# Side-chain substitutions in a minibinder against a bacterial hemerythrin-like protein

A protein surface that mixes charged, polar and nonpolar groups poses a problem of exchange: whatever a binder covers must give up its water, and the new contacts have to repay that cost. Here the surface belongs to a bacterial hemerythrin-like domain-containing protein, and its partner is a 63-residue minibinder.

Target sequence: MLIEKVNPVAFEPMNEIHNRELEYVNRLYEAIENDSNVEKAYEEFLNDVKEHFAFEEKLMEKYNFFAIVPHKMEHDRILNELEELKKDLNDREYLKDYLTKSFVPWLENHINTIDTVTAGFFKMVNATI

Starting binder sequence: MSKEELYLMRAKEAAKNNGLEFEFFDEEGDEVHVYAANKETGSVYLIKLDENGNFLSVKKIEI

Folding the sequences together gives this model.
Amino acid sequence: MLIEKVNPVAFEPMNEIHNRELEYVNRLYEAIENDSNVEKAYEEFLNDVKEHFAFEEKLMEKYNFFAIVPHKMEHDRILNELEELKKDLNDREYLKDYLTKSFVPWLENHINTIDTVTAGFFKMVNATI
Amino acid sequence: MSKEELYLMRAKEAAKNNGLEFEFFDEEGDEVHVYAANKETGSVYLIKLDENGNFLSVKKIEI
Repeated sequence: MLIEKVNPVAFEPMNEIHNRELEYVNRLYEAIENDSNVEKAYEEFLNDVKEHFAFEEKLMEKYNFFAIVPHKMEHDRILNELEELKKDLNDREYLKDYLTKSFVPWLENHINTIDTVTAGFFKMVNATI
Repeated sequence: MSKEELYLMRAKEAAKNNGLEFEFFDEEGDEVHVYAANKETGSVYLIKLDENGNFLSVKKIEI
């Protein structure tokens, strides 16, 4: 298991999405460790990340979140990295190093910083889906 | 004046005293967490106050 938990944020739908993302990244990590079904696990993981970011961005737009620009810029940077990484899925060690040294540290920081601000904002404006 | 009105007034003052634009506040345990932005850069800051409105800290949220 690559990552067990992340800090909760003040808007519960985001916690559900964050916890689901842990499941997908852990499944991908296990697929790499077993050298089995890595491409399928990667596509499921990438789709989950896209859904996570789309949910947050839609709500940020709906409620005019004051820091949407820097928040979305981080999402776009990560998605670009993940799309480029498709070229390297056969390099299991490179993929594993990316998840452990780049993606997971990024996710933890992203949740603890801008997602915490964003979730606090959604709570204060009584955001609904 | 209600507790929420008092905390809002203190939160706005804390943002102003740090040269920041107030955005919103939230309560976390016995602290008041003030979220504010630098109008020119867009950077977001967290200012922490205690229950009595005393300044505890200010830090930039690095994303």

All structures are computed, as is each judgment that a change strengthens, weakens or preserves binding; nothing is measured. Each trial modifies the parent, meaning the best design so far. The first parent is the starting design, which has no reliably predicted position on the target. Target residues are labelled as such, and all others belong to the binder.

## Trial 1: E23V/F24V

For the E23V/F24V variant, the predicted strength of binding shrinks. Two neighbours on the first strand, the acidic Glu23 and the aromatic Phe24, both become small, branched valines. Neither design settles convincingly on the target, so contacts cannot explain the decline. The parent stays.

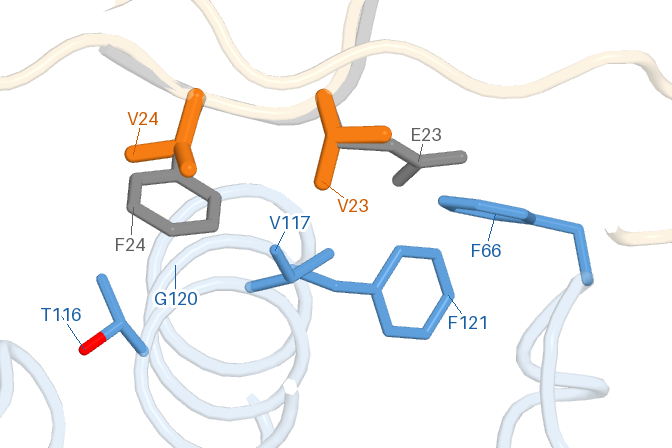
E23V/F24V near target Phe66, Val117 and Phe121, with the old binder laid onto the new pose, old side chains in gray, new ones in orange and target residues in blue. Throughout, dashed lines are the polar contacts of just the one model drawn; the text counts only contacts that most of the models share.

## Trial 2: E23Q

The calculations indicate that E23Q is neutral toward complex formation. Glutamine keeps the length of Glu23 while removing its negative charge, and the binding geometry remains unresolved. Removing this charge is apparently not enough to help, and the substitution is not kept.

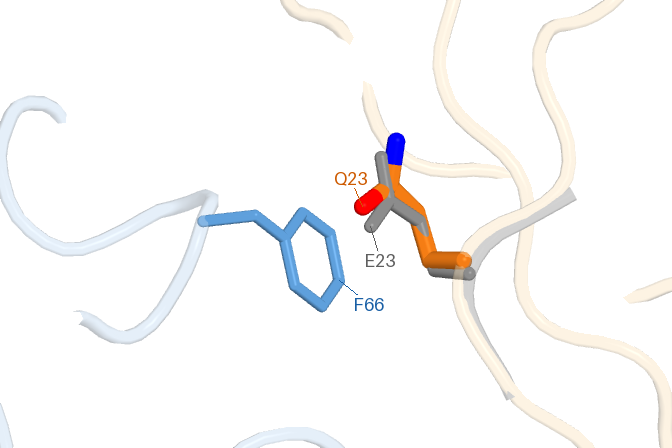
E23Q beside target Phe66.

## Trial 3: S2K/N52D

The S2K/N52D variant's affinity is estimated to be close to the parent's. Two loop residues acquire charges, positive at position 2 and negative at position 52, leaving the net charge unchanged. There is still no dependable interface to inspect, and the parent is retained.

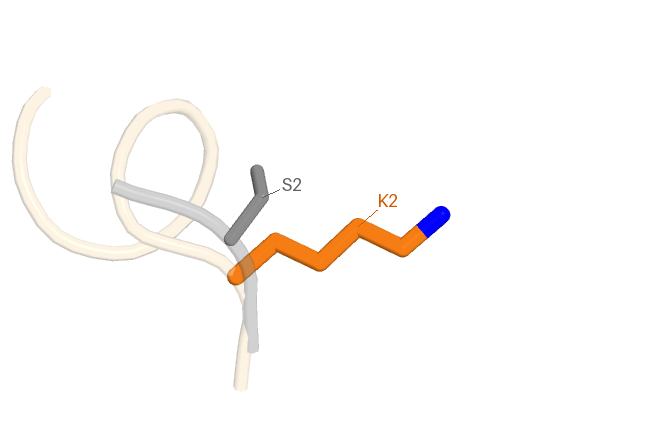
S2K, with no target residue close enough to be drawn.

## Trial 4: E62S

E62S versus the parent: predicted to be worse. Glu62, in the C-terminal loop, trades its carboxylate for a short side chain bearing a hydroxyl. With the placement of both designs uncertain, the loss cannot be traced to any interaction. Glu62 stays.

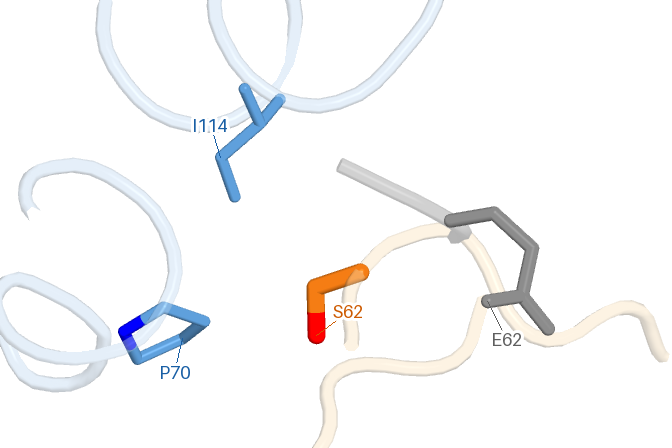
E62S near target Pro70 and Ile114, with the old binder laid onto the new pose.

## Trial 5: F24I/Y35T

For F24I/Y35T, modelled binding weakens. Phe24 on the first strand and Tyr35 on the second both lose their rings to smaller, β-branched side chains. Neither complex is defined well enough to supply an explanation. Both variants lacking Phe24 have now fared worse, which hints that its ring is useful, although each carries a second substitution. The pair is dropped.

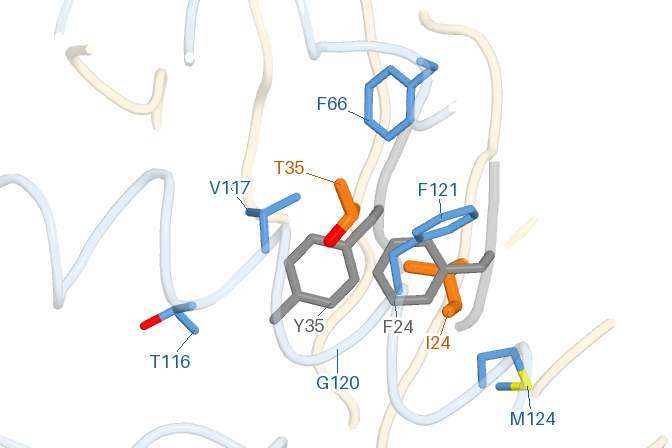
F24I/Y35T with target Phe66, Val117, Phe121 and Met124.

## Trial 6: I63F

The calculations indicate that I63F favors complex formation. With isoleucine at the end of the C-terminal loop, the binder has no clear docking position. With phenylalanine it has one, and the ring rests against target Pro70, Glu74 and Ile114, all in helices. A broad, flat side chain plausibly spans these residues better than a compact one, covering the proline ring, the isoleucine and perhaps the methylene groups of the glutamate.

The rest of the interface can now be read. Glu23 lies against target Phe66, Tyr35 against target Val117, and Ile61 against target Thr113 and Val117, while Asp26 forms a salt bridge with target Lys123. The I63F variant becomes the parent.

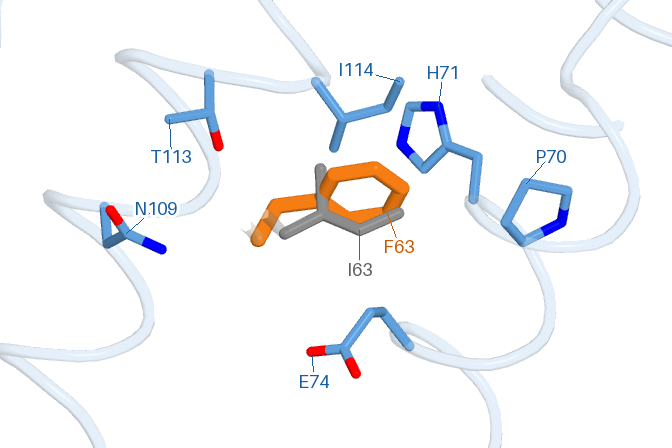
I63F with target Pro70, Glu74, Ile114 and their neighbours.

## Trial 7: Y35W/I61F

The affinity of Y35W/I61F is estimated to be lower than the parent's. Tyr35 and the loop residue Ile61 both meet target Val117 in the parent, and enlarging them together leaves the binder without a trustworthy placement. Crowding around that valine is a reasonable inference, though either substitution could be responsible. Neither is kept.

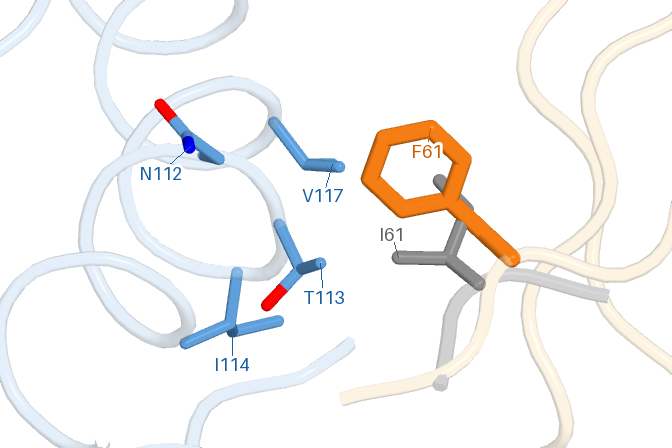
I61F near target Thr113, Ile114 and Val117.

## Trial 8: E62Y/F63Y

Set against the parent, E62Y/F63Y is predicted to be worse. Glu62 only grazes target Asn109 and Thr113, whereas Phe63 sits on target Pro70, Glu74 and Ile114. With two tyrosines, the docking becomes uncertain. The added hydroxyl at position 63 may be costly to bury, or a ring at position 62 may disturb the loop. The parent stands.

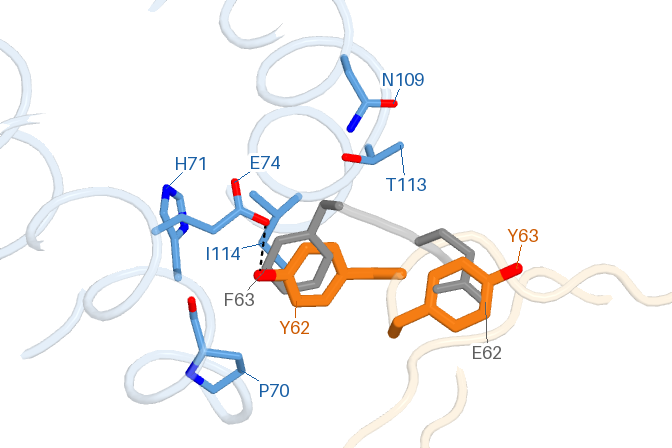
E62Y/F63Y with target Pro70, Glu74, Asn109, Thr113 and Ile114.

## Trial 9: E40K

For the E40K variant, the computed strength of binding persists. This loop position makes no lasting contact with the target as either glutamate or lysine, which probably explains why even a charge reversal matters so little. Glu40 is retained.

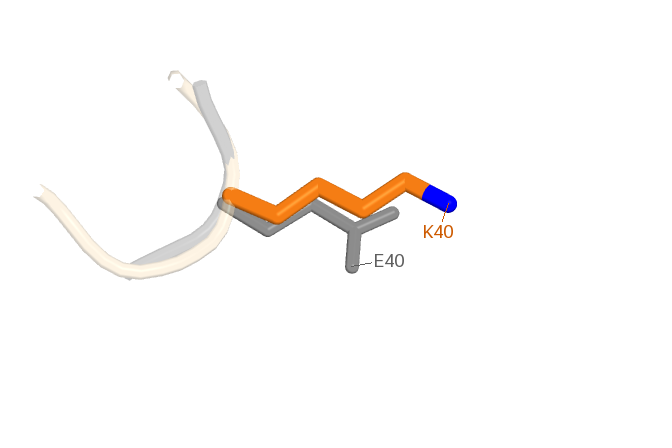
E40K, with no target residue near enough to appear.

## Trial 10: E23L/I61S

The calculations indicate that E23L/I61S strongly disfavors complex formation. In the parent, Glu23 leans on target Phe66 and Ile61 covers target Thr113 and Val117; the variant has no well-defined bound arrangement. Serine is too small and polar to replace the hydrocarbon surface of isoleucine, which offers a likely cause, but the effect of Leu23 is not separated from it. Both are discarded.

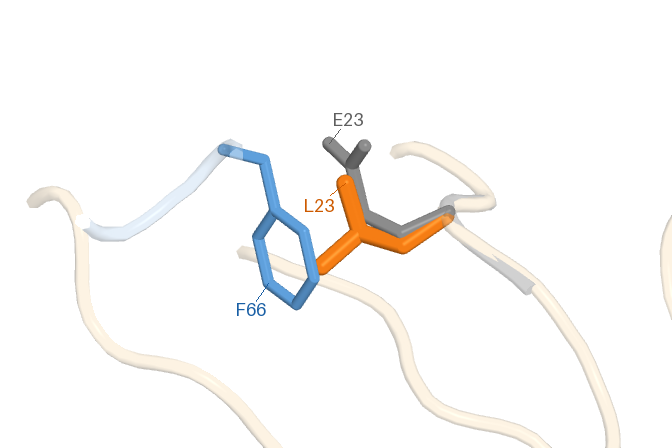
E23L beside target Phe66, with the variant laid onto the earlier design's pose.

## Trial 11: I61L/E62T

Estimated affinity for I61L/E62T falls below the parent's. The packing of Ile61 on target Thr113 and Val117, and the light touch of Glu62 nearby, give way to an uncertain interface. Leucine matches isoleucine in size but branches one carbon farther out, so shape may matter here. Equally, Thr62 may be the liability, since replacing Glu62 alone is unfavorable in trial 4. The parent is unchanged.

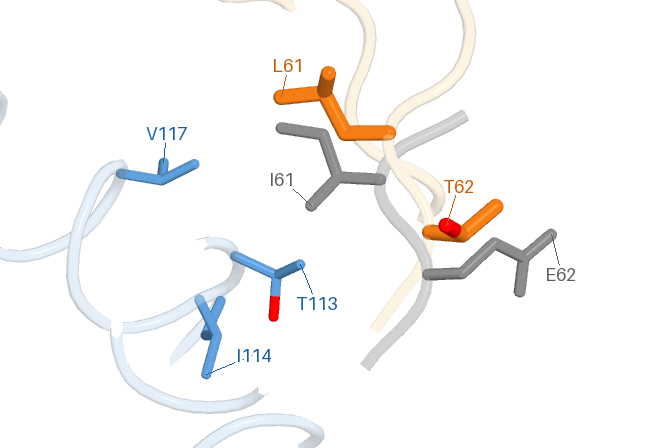
I61L/E62T with target Thr113, Ile114 and Val117.

## Trial 12: E23Q/D26L

E23Q/D26L versus the parent: predicted to be far better. Gln23 keeps the contact that glutamate makes with target Phe66. Farther along the first strand, the salt bridge from Asp26 to target Lys123 disappears, and Leu26 lies against target Gly120 and Met124 instead. Elsewhere, Ala37 now reaches target Phe66 and Val44 reaches target Val117.

Glycine leaves a shallow hollow on a helix, and filling it with leucine may be worth more than an ion pair that competes with water. The neutral result for E23Q in trial 2 points toward Leu26, but it comes from a different parent with no defined interface. Both substitutions are carried forward.

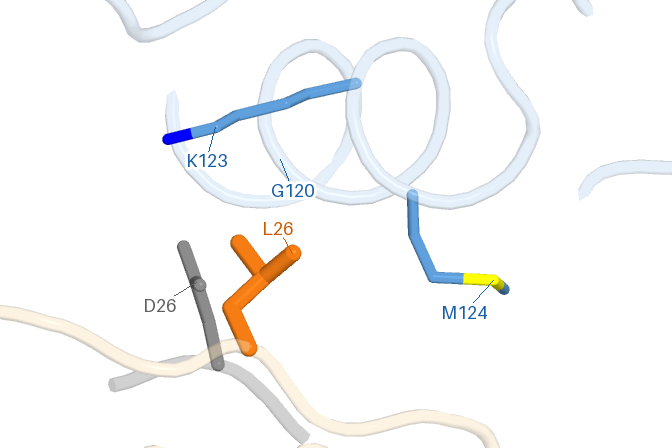
D26L with target Gly120, Lys123 and Met124.

## Trial 13: E62N/F63N

For E62N/F63N, predicted binding strength drops sharply. Asn62 engages more than Glu62 does, resting on target Thr113 and making backbone hydrogen bonds with target Thr113 and Ile114. Asn63, however, only brushes the area around target Pro70 and Ile114 that the phenyl ring covers. The new hydrogen bonds seem unable to repay the lost nonpolar packing, and the variant is set aside.

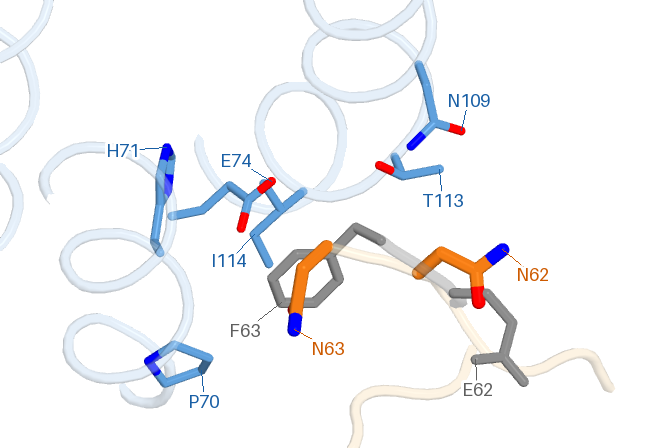
E62N/F63N with target Pro70, Glu74, Asn109, Thr113 and Ile114.

## Trial 14: V44M

By calculation, V44M strongly disfavors complex formation. Val44, on the third strand, contacts target Phe66 and Val117 in the parent, and with methionine the complex is no longer reliably placed. Both side chains are hydrophobic, so the difficulty is probably shape: methionine is longer and more flexible, and lacks the β-branch that suits a strand. The substitution is rejected.

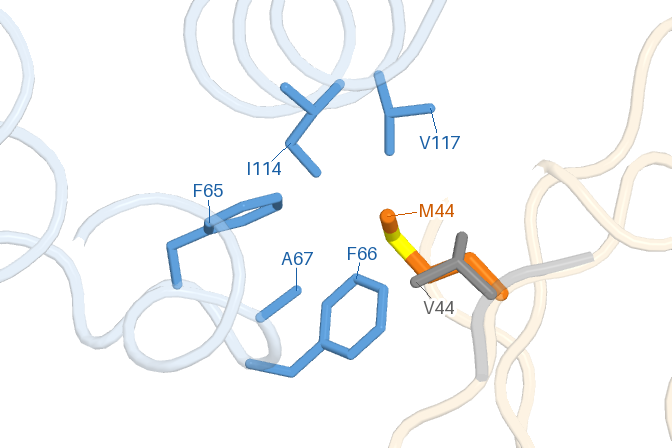
V44M among target Phe66, Ala67, Ile114 and Val117.

## Trial 15: F24L/F25V

The F24L/F25V variant's affinity is estimated to be lower than the parent's. Leu24 meets the same target residues as Phe24, namely Phe66, Val117, Gly120, Phe121 and Met124, and position 25 still only skims target Met124.

The binder shifts as a whole, however. Phe22 gains contact with target Met124, Tyr35 with target Phe66, and Phe63 with target Ala67, while Leu26 leaves target Gly120 and Met124 and Ala37 leaves target Phe66. The smaller side chains may settle the sheet into a less favorable position, so an unchanged set of neighbours need not mean an equally good fit. The parent stays.

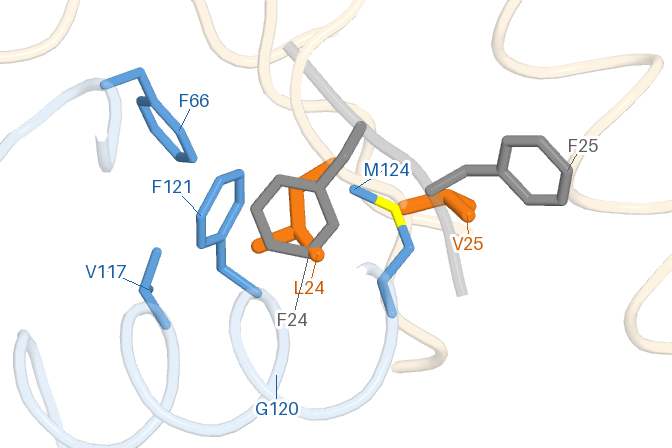
F24L/F25V with target Phe66, Val117, Gly120, Phe121 and Met124.

## Trial 16: Y35Q/F63D

Compared with the parent, Y35Q/F63D is predicted to be far worse. The ring on target Val117 and the ring on target Pro70, Glu74 and Ile114 are both removed, and no credible docking remains. Asp63 could also be repelled by target Glu74, though the share of each substitution is unknown. Neither goes forward.

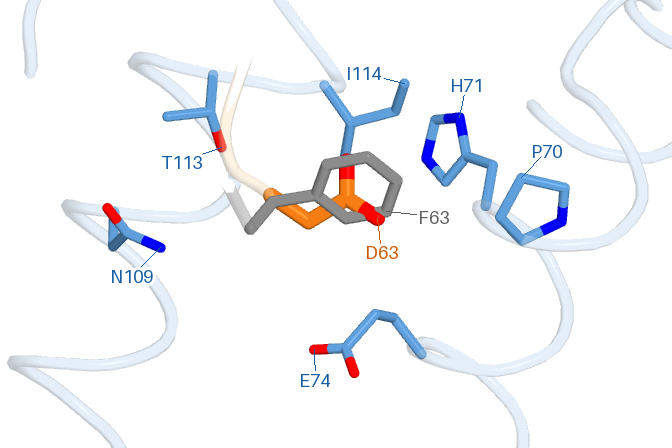
F63D near target Pro70, Glu74 and Ile114, with the variant laid onto the earlier design's pose.

## Trial 17: F63V

For the F63V variant, the expected strength of binding shrinks. Val63 still touches target Pro70 and Ile114 but no longer reaches target Glu74, and a new backbone hydrogen bond from Glu62 to target Thr113 does not make up the difference. Together with trial 6, this suggests that the patch rewards the reach and flat face of phenylalanine beyond hydrophobicity alone. Phe63 stays.

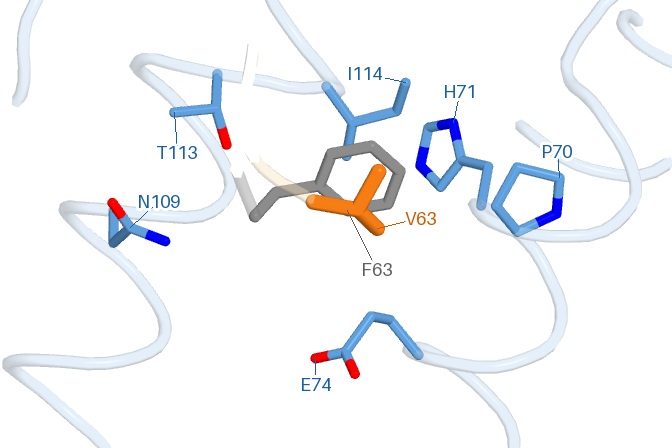
F63V with target Pro70, Glu74, Thr113 and Ile114.

## Trial 18: A37T/V44I

The calculations indicate that A37T/V44I favors complex formation. Thr37, on the second strand, keeps alanine's contact with target Phe66. Ile44 retains target Phe66 and Val117 and adds target Ala67, while Phe24 gives up its contact with target Val117. Unlike methionine, isoleucine extends valine while preserving its β-branch, which may let it fill spare room without disrupting the fit. Threonine also suits a strand and may contribute. Both substitutions are kept.

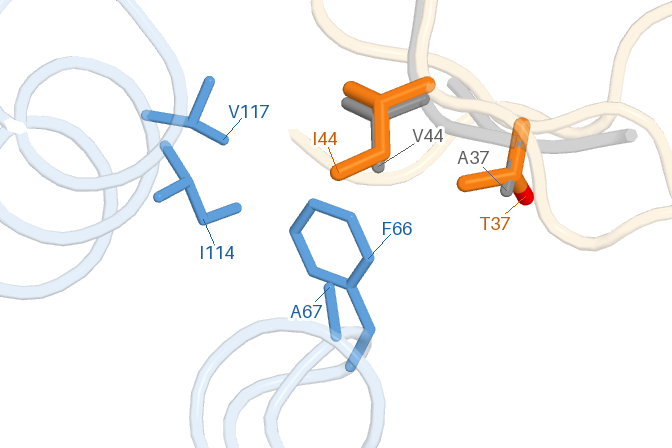
A37T/V44I with target Phe66, Ala67, Ile114 and Val117.

## The resulting design: E23Q/D26L/A37T/V44I/I63F

The variant from trial 18 ranks highest in the series. It is predicted to bind far better than the starting design, and its interface is modelled with confidence.

Final binder sequence: MSKEELYLMRAKEAAKNNGLEFQFFLEEGDEVHVYATNKETGSIYLIKLDENGNFLSVKKIEF

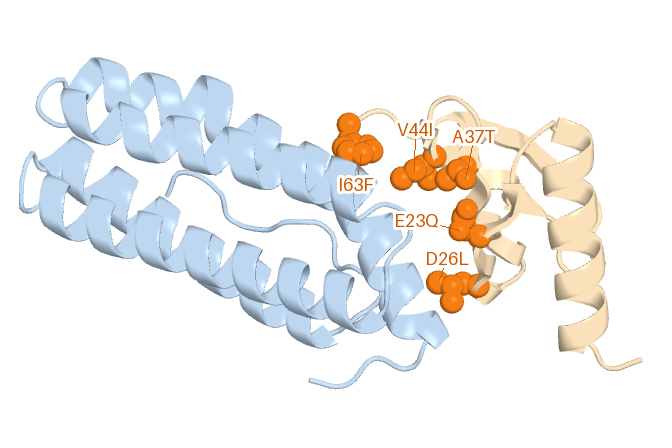
The whole final complex, with the target in pale blue, the binder in pale orange and the side chains that differ from the start as orange spheres.

## What this target wants from a binder

The predictions favor a largely nonpolar sheet face laid across the target's helices and its Phe66 loop. On the first strand, they prefer an aromatic Phe24 against target Phe66, Gly120, Phe121 and Met124, with an aliphatic Leu26 over target Gly120 and Met124. Gln23 and Thr37 also flank target Phe66, so uncharged polar side chains are accommodated there. Position 44 does best with a β-branched hydrophobic residue, with isoleucine reaching target Phe66, Ala67 and Val117.

Tyr35 and Ile61 complete the cover of target Val117, and Phe63 holds the end of the chain against target Pro70, Glu74, Thr113 and Ile114. The evidence is most direct at positions 44 and 63, where single substitutions change the outcome; the other interface preferences rest mainly on pairs.

The predictions argue against methionine at position 44, small or polar residues at position 63, shrinking Phe24, and changing the size or shape of Tyr35 and Ile61. Every variant that replaces Glu62 also fares worse, although its slight contacts do not explain why. Charge changes in the loops at positions 2, 40 and 52 offer no apparent gain. Overall, the models favor closely fitted nonpolar packing, and disfavor giving it up for a salt bridge or extra hydrogen bonds.